The target was a chaperone protein from Enterobacterales.

Target sequence: MISREENINFNSVLCLYEALGLDPLHEPAVLINDDLEIYFDEAFEGLEMSCPLIVLPDNSERLQTILSINYASPVTLAVDAERSVLLALYRLPAQSSEEEMLAGLSLFVESVEQLLQEPALRPA

Starting nanobody, numbered sequentially along the chain: QLQLVESGGGLVQAGGSMRLSCAASGTFKIFLMGWHRQAPGKQRELVAKILRGSTIYDDSVKGRFTISRDNTKNTVYLQMNSLKVEDTAVYYCAAKVNPLSGEPYWGQGTQVTVSS

Backbone model:
């Protein structure tokens, strides 16, 4: 059983960066296809991945379409606390293995790439 | 630590044009940049924001103002056309570096004065 001190010292973000062969001090976000920026944070309940997609639209019909897309999406479409951007989110449990984190990242990237094909999620 | 420096403000006649620039320096990657303004006696309000070419504008400036960004220079621009006296304000550059938390970084502001 992992103690509270071991959980505090275990950094899912550092583990993932090491598995990717990357340095978090020099690469604060992972860049995909020279375009998409994947951010990582250690949340109370594990690893959180996020990718800002577009500035939050103000069109109600477009927002409803985005909610419908979210319904079928393997990742979450969400609004930040300041209601500034629409972003993709994916969360993994604190007990996730390295293999699970890498698989989760792969799923997240694939899902974001598919989401950006949707007209409702493209820049206006 | 991030520093934002605005430039391009000044005095302009109503109906005229002006372009503001804001250069960001520092070690952080910046995903969201924008402009806010504060008129005398009023609250600071959003003018425009930009993320990867995605933009939003306050209704009062749509069709007159254009935000753009040069990611290689970490610089955001605000092209202001058909200026009105009510556009008179201090214009502030804003930047966010963390999509999940944190307040924006703010510049010192640049005065725009539109005379009739």
């Amino acid at each position: 059983m992992i103690s509270r001190e071991e959980n505090i010292n275990f950094n899912s973000v550092l583990c993932l960066y090491e598995a990717l062969g990357l340095d978090p001090l020099h690469e604060p976000a992972v860049l995909i296809n020279d375009d998409l920026e994947i951010y990582f944070d250690e949340a109370f309940e594990g690893l959180e991945m996020s990718c800002p997609l577009i500035v939050l639209p103000d069109n109600s019909e477009r927002l409803q379409t985005i909610l419908s897309i979210n319904y079928a999406s393997p990742v979450t479409l969400a609004v930040d606390a300041e209601r500034s951007v629409l972003l993709a989110l994916y969360r993994l449990p604190a007990q996730s293995s390295e293999e699970e984190m890498l698989a989760g990242l792969s799923l997240f990237v694939e899902s974001v790439e598919q989401l950006l094909q949707e007209p409702a999620l493209r820049p206006a | 630590q991030l520093q934002l420096v605005e430039s391009g403000g000044g005095l302009v006649q109503a109906g005229g044009s002006m372009r503001l620039s804001c250069a960001a320096s520092g070690t952080f990657k910046i995903f969201l940049m924008g402009w806010h303004r504060q008129a005398p006696g009023k609250q600071r309000e959003l003018v425009a924001k930009i993320l990867r070419g995605s933009t939003i504008y306050d209704d009062s400036v749509k069709g007159r103002f254009t935000i753009s960004r040069d990611n290689t220079k970490n610089t955001v621009y605000l092209q202001m056309n058909s200026l009105k006296v009510e556009d008179t304000a201090v214009y502030y550059c804003a930047a966010k570096v963390n999509p999940l938390s944190g307040e924006p970084y703010w510049g010192q502001g640049t005065q725009v004065t539109v005379s009739s």

All structures and effects were computed rather than measured, by comparing predicted interfaces.

## Mutant 1

Changing the binder's leucine 32 to phenylalanine and arginine 52 to lysine was computed to be unfavorable against the starting design, the first incumbent. Leu32 had rested on target Val85, while Arg52 had formed a salt bridge with target Asp35 and a hydrogen bond to the Leu53 backbone. Although both edits were chemically conservative, the mutant could not be placed reliably.

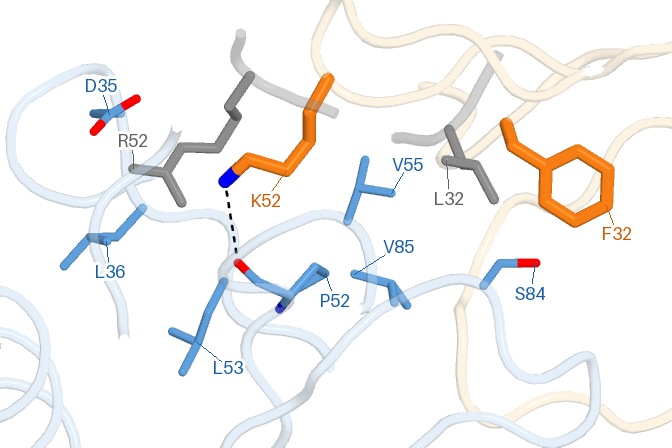
Leucine 32 to phenylalanine and arginine 52 to lysine near target Val85 and Asp35, with old side chains gray, new ones orange and target residues blue. Only one of the repeated predictions is pictured each time, with dashes for its possible hydrogen bonds; the text follows the consensus of the predictions, so the two can differ.

## Mutant 2

Arginine 52 to leucine with leucine 100 to histidine was expected to hurt. Leucine could not supply the charge that had paired with target Asp35, but the second edit also replaced a side chain lying against target Glu48 and Ser50. The new contacts were uncertain.

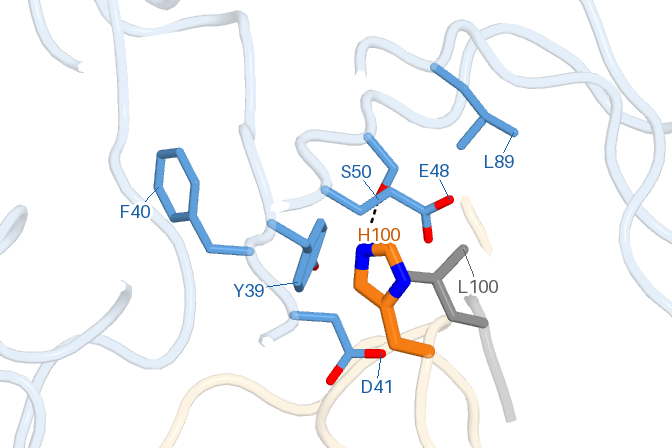
Leucine 100 to histidine near target Glu48 and Ser50.

## Mutant 3

Lysine 49 to phenylalanine plus arginine 52 to methionine was computed to be unfavorable. Lys49 had touched target Val55 and hydrogen-bonded to Ser84. No dependable arrangement emerged, perhaps because nonpolar side chains had replaced both hydrogen-bond donors.

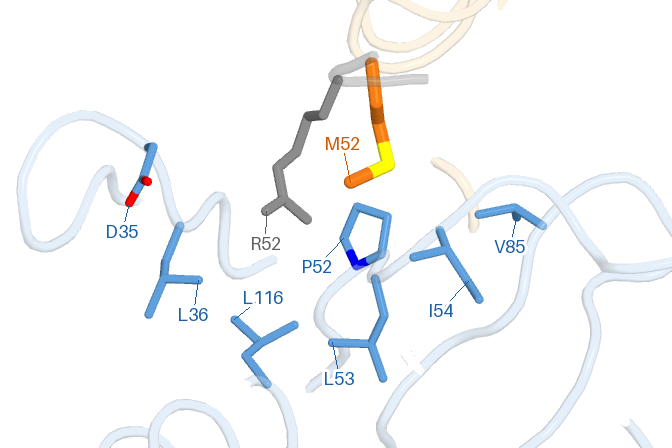
Arginine 52 to methionine near target Asp35 and Leu53.

## Mutant 4

Together, leucine 32 to valine and isoleucine 50 to glycine were expected to hurt. Ile50 had only grazed target Val55, so glycine may have acted by loosening the CDR2 loop, while valine may have fallen short of target Val85. The structure was too uncertain to tell.

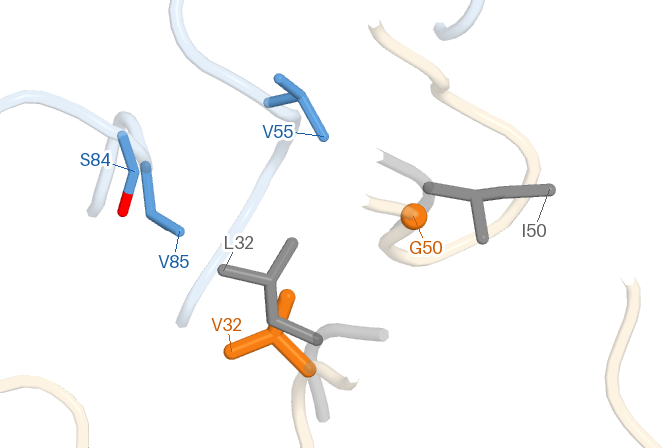
Leucine 32 to valine and isoleucine 50 to glycine near target Val85 and Val55.

## Mutant 5

Leucine 51 to asparagine was computed to be unfavorable. Leu51 had nestled against target Pro52, Ile54 and Val85, whereas the mutant had no clear placement. An amide of similar size probably suited this hydrophobic patch poorly, since burying it would strip away water without replacing its hydrogen bonds.

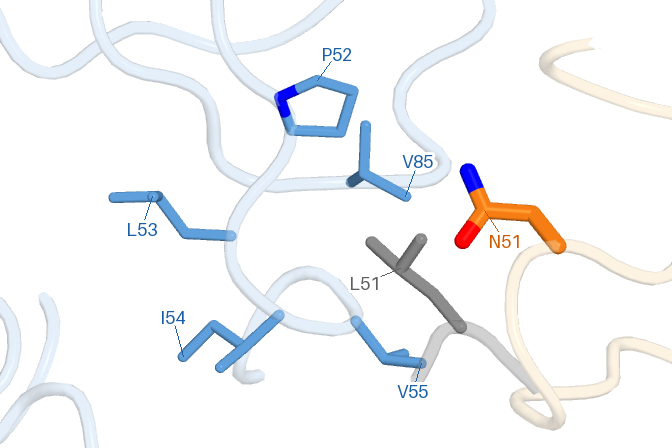
Leucine 51 to asparagine near target Pro52, Ile54 and Val85.

## Mutant 6

For serine 54 to glycine, the computed effect was unfavorable. Ser54 had fitted against target Ile54 and Pro123 and hydrogen-bonded to the Val55 backbone. Losing the hydroxyl and gaining flexibility could each explain why the complex became ill-defined.

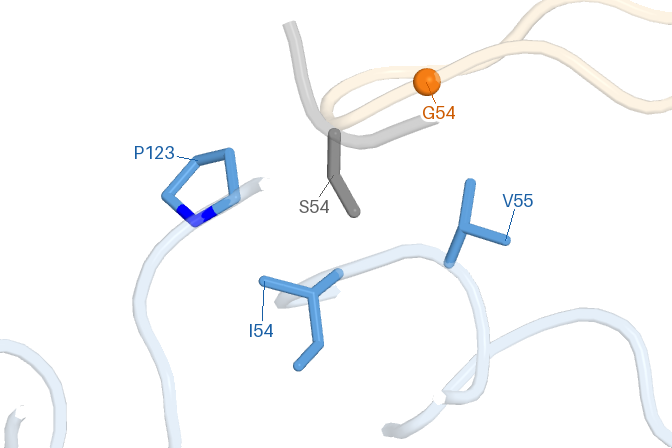
Serine 54 to glycine near target Ile54, Val55 and Pro123.

## Mutant 7

Lysine 96 to threonine with proline 99 to alanine was expected to hurt. In CDR3, Lys96 had formed salt bridges with target Asp80 and Glu82, and Pro99 had leaned on target Tyr39 and Pro52. A charge and a rigid ring disappeared together, leaving no trustworthy geometry.

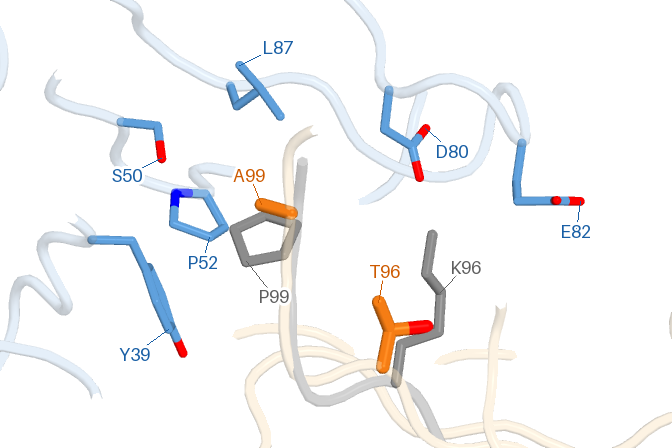
Lysine 96 to threonine and proline 99 to alanine near target Asp80, Glu82 and Tyr39.

## Mutant 8

Lysine 29 to arginine was computed to be favorable, and this mutant became the incumbent. Lys29, in CDR1, had simply lain against target Glu37. Arg29 formed a salt bridge with it and also reached target Leu31. With the charge unchanged, the gain probably came from arginine's longer reach and broad guanidinium group.

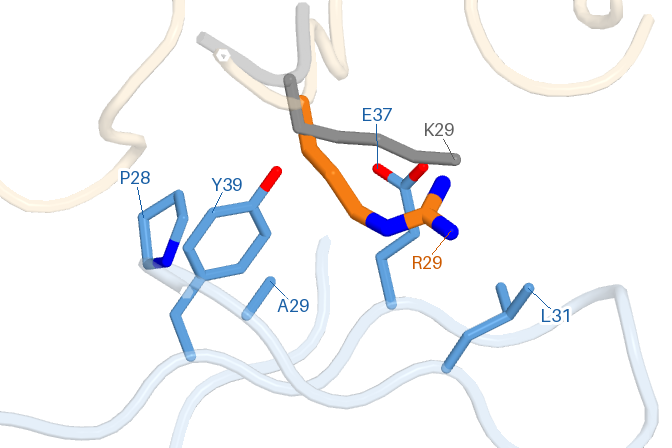
Lysine 29 to arginine near target Leu31 and Glu37.

## Mutant 9

Phenylalanine 31 to arginine and leucine 32 to threonine were jointly expected to hurt badly. Phe31 had covered target Tyr39, Pro52 and Val85, with Leu32 also on Val85. The mutant lacked a credible placement, plausibly because polar groups now faced a largely nonpolar surface.

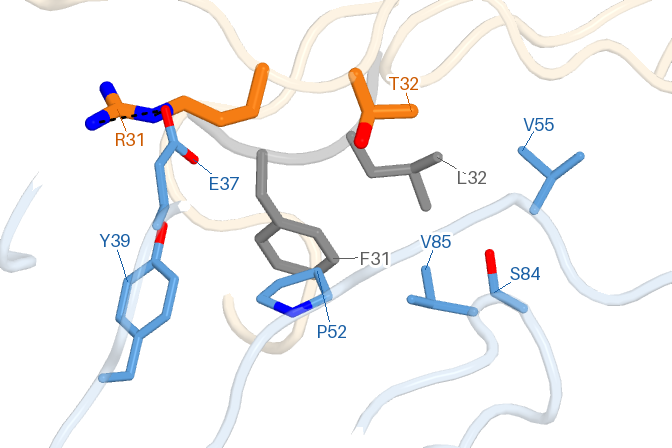
Phenylalanine 31 to arginine and leucine 32 to threonine near target Tyr39, Pro52 and Val85.

## Mutant 10

Combining serine 54 to isoleucine with proline 99 to valine was computed to be strongly unfavorable. Isoleucine had no hydroxyl to offer the target's Val55 backbone, and valine lacked the ring that had met target Tyr39 and Pro52. Their own contacts remained unresolved, and either edit could have been responsible.

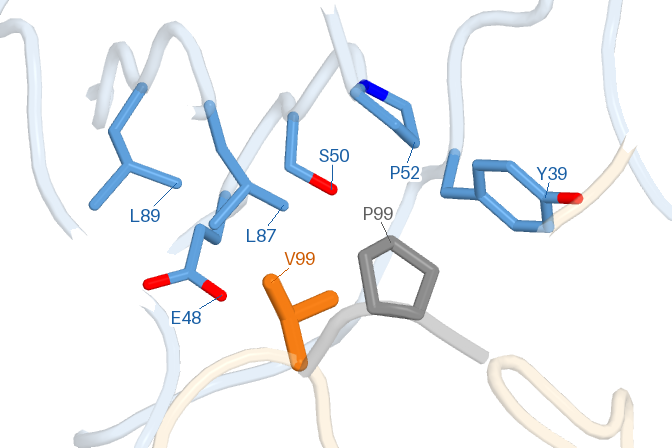
Proline 99 to valine near target Tyr39 and Pro52.

## Mutant 11

Leucine 100 to tyrosine was expected to help, and it joined Arg29 in the incumbent. Leu100 had by then touched only target Ser50. Tyr100 spread across target Tyr39, Phe40, Asp41 and Glu48 and hydrogen-bonded to Glu48 and Ser50, suggesting that a ring with a polar tip suited this mixed surface. Elsewhere, Arg29 gained packing against target Glu37, while Pro99 lost touch with target Pro52.

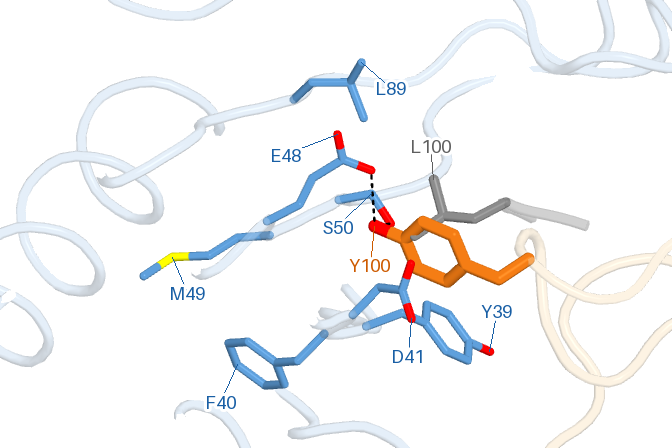
Leucine 100 to tyrosine near target Tyr39, Phe40, Asp41, Glu48 and Ser50.

## Mutant 12

The computed effect of arginine 52 to asparagine with asparagine 98 to phenylalanine was highly unfavorable. Asn52 was uncharged and probably too short to span target Asp35 and Leu53, while Phe98 added bulk where Asn98 had only brushed target Tyr39. Neither could be positioned with confidence.

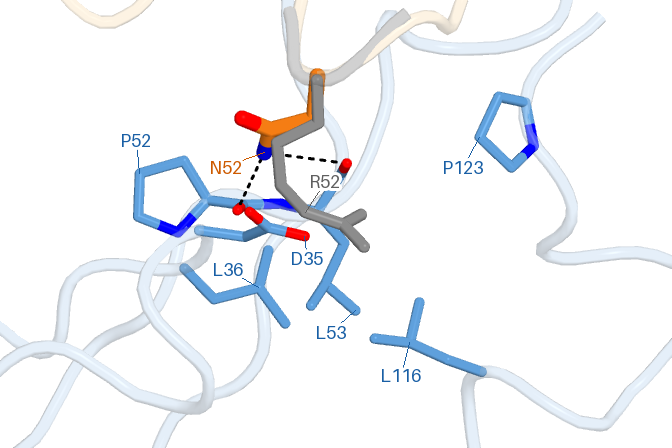
Arginine 52 to asparagine near target Asp35 and Leu53.

## Mutant 13

Lysine 96 to leucine was expected to hurt. The incumbent's Lys96 had a salt bridge to target Glu82, whereas Leu96 made no lasting contact. This acidic loop apparently preferred a positive neighbor.

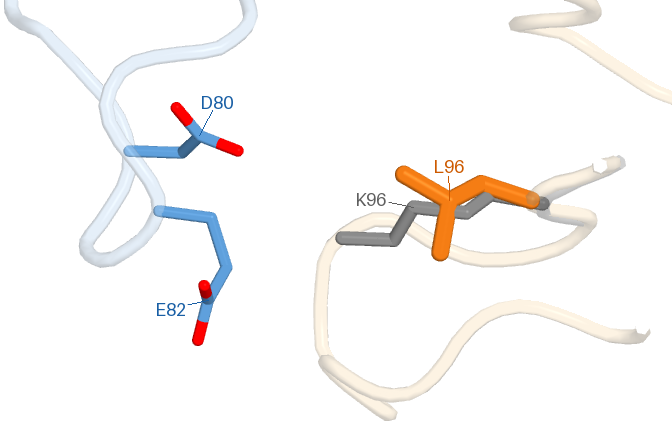
Lysine 96 to leucine near target Asp80 and Glu82.

## Mutant 14

On its own, asparagine 98 to leucine was computed to be strongly unfavorable, leaving the binder's placement in doubt. The faint contact between Asn98 and target Tyr39 did not explain so large an effect. Asparagine may instead have supported the shape of CDR3.

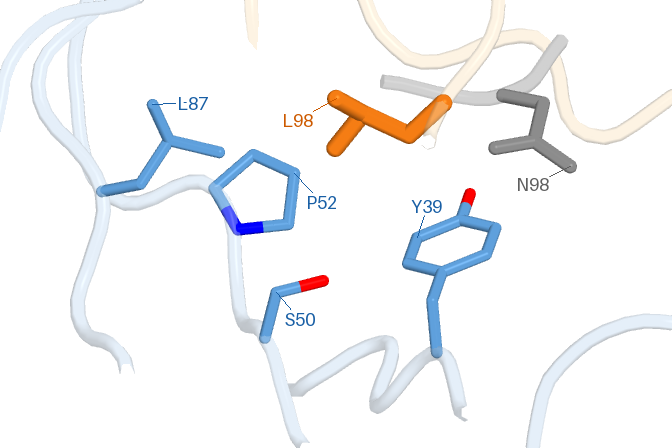
Asparagine 98 to leucine near target Tyr39.

## Mutant 15

Serine 54 to phenylalanine was expected to hurt considerably. The ring touched target Ile54, Val55, Leu121, Arg122 and Pro123, but the hydrogen bond to the Val55 backbone vanished. Lys49 also lost its bond to target Ser84, and Ile56 its contact with target Asp58. The added bulk probably displaced CDR2, costing more than the broader packing returned.

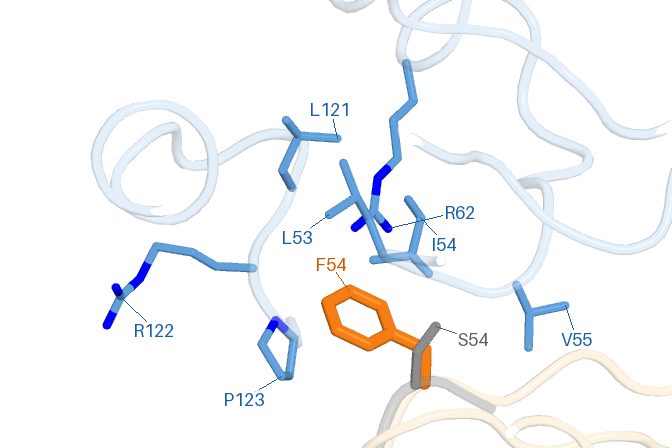
Serine 54 to phenylalanine near target Ile54, Val55 and Pro123.

## Mutant 16

Phenylalanine 28 to leucine with phenylalanine 31 to tyrosine was computed to be favorable, and both edits entered the incumbent. Leu28 reached target Pro28, whereas Phe28 had lacked a steady partner. Tyr31 kept target Tyr39 and Pro52 but gave up Val85. Meanwhile, Lys49 settled against target Ser84 and shifted its hydrogen bond to that residue's backbone. Neither edit could be credited alone.

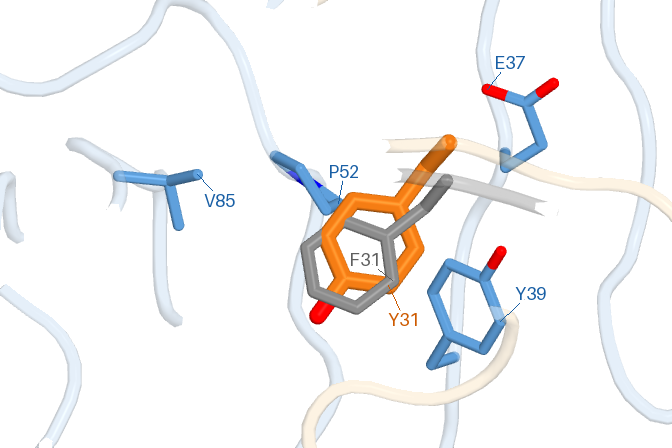
Phenylalanine 31 to tyrosine near target Tyr39, Pro52 and Val85.

## Mutant 17

Lysine 96 to arginine was computed to be roughly neutral, so the incumbent kept lysine. The salt bridge with target Glu82 gave way to a glancing contact. Given the result with leucine, positive charge near this loop may have mattered more than an exact pairing.

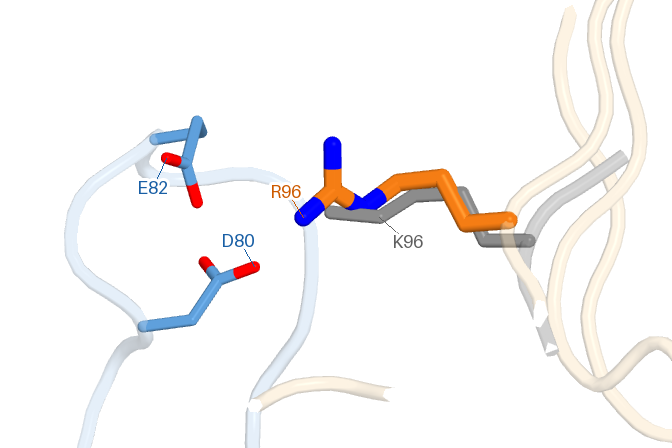
Lysine 96 to arginine near target Asp80 and Glu82.

## The final incumbent

Mutant 16 was the best design, computed to be far more favorable than the start. It carried Leu28, Arg29, Tyr31 and Tyr100.

Final sequence: QLQLVESGGGLVQAGGSMRLSCAASGTLRIYLMGWHRQAPGKQRELVAKILRGSTIYDDSVKGRFTISRDNTKNTVYLQMNSLKVEDTAVYYCAAKVNPYSGEPYWGQGTQVTVSS

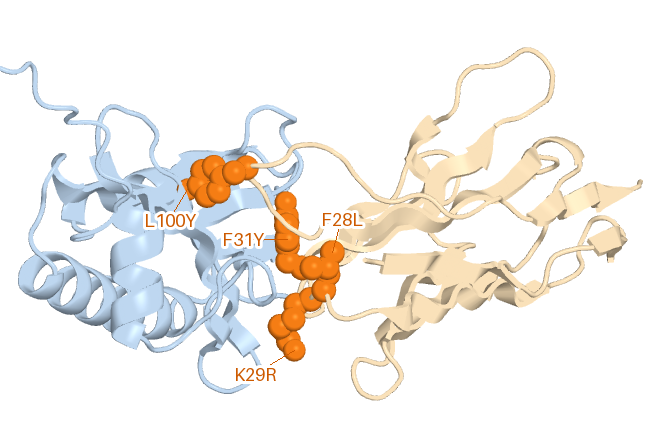
The final complex, with the target pale blue, the binder pale orange and side chains differing from the start as orange spheres.

The predictions favored a nonpolar center, with binder Leu32, Leu51 and an aromatic residue at 31 covering the target's Tyr39, Pro52, Ile54 and Val85. Around it, they favored positive side chains facing target acids: Arg29 with Glu37, Arg52 with Asp35, the unvaried Lys62 with Asp58, and lysine or arginine at 96 near Glu82. Binder Lys49 and the small Ser54 supplied hydrogen bonds to the target backbone, while Tyr100 combined aromatic packing with bonds to target Glu48 and Ser50.

They disfavored a polar residue at binder position 51, glycine or bulk at 54, and leucine at 96 or 98. Every mutant replacing Leu32, Arg52 or Pro99 was also expected to hurt, although those edits always came paired with another.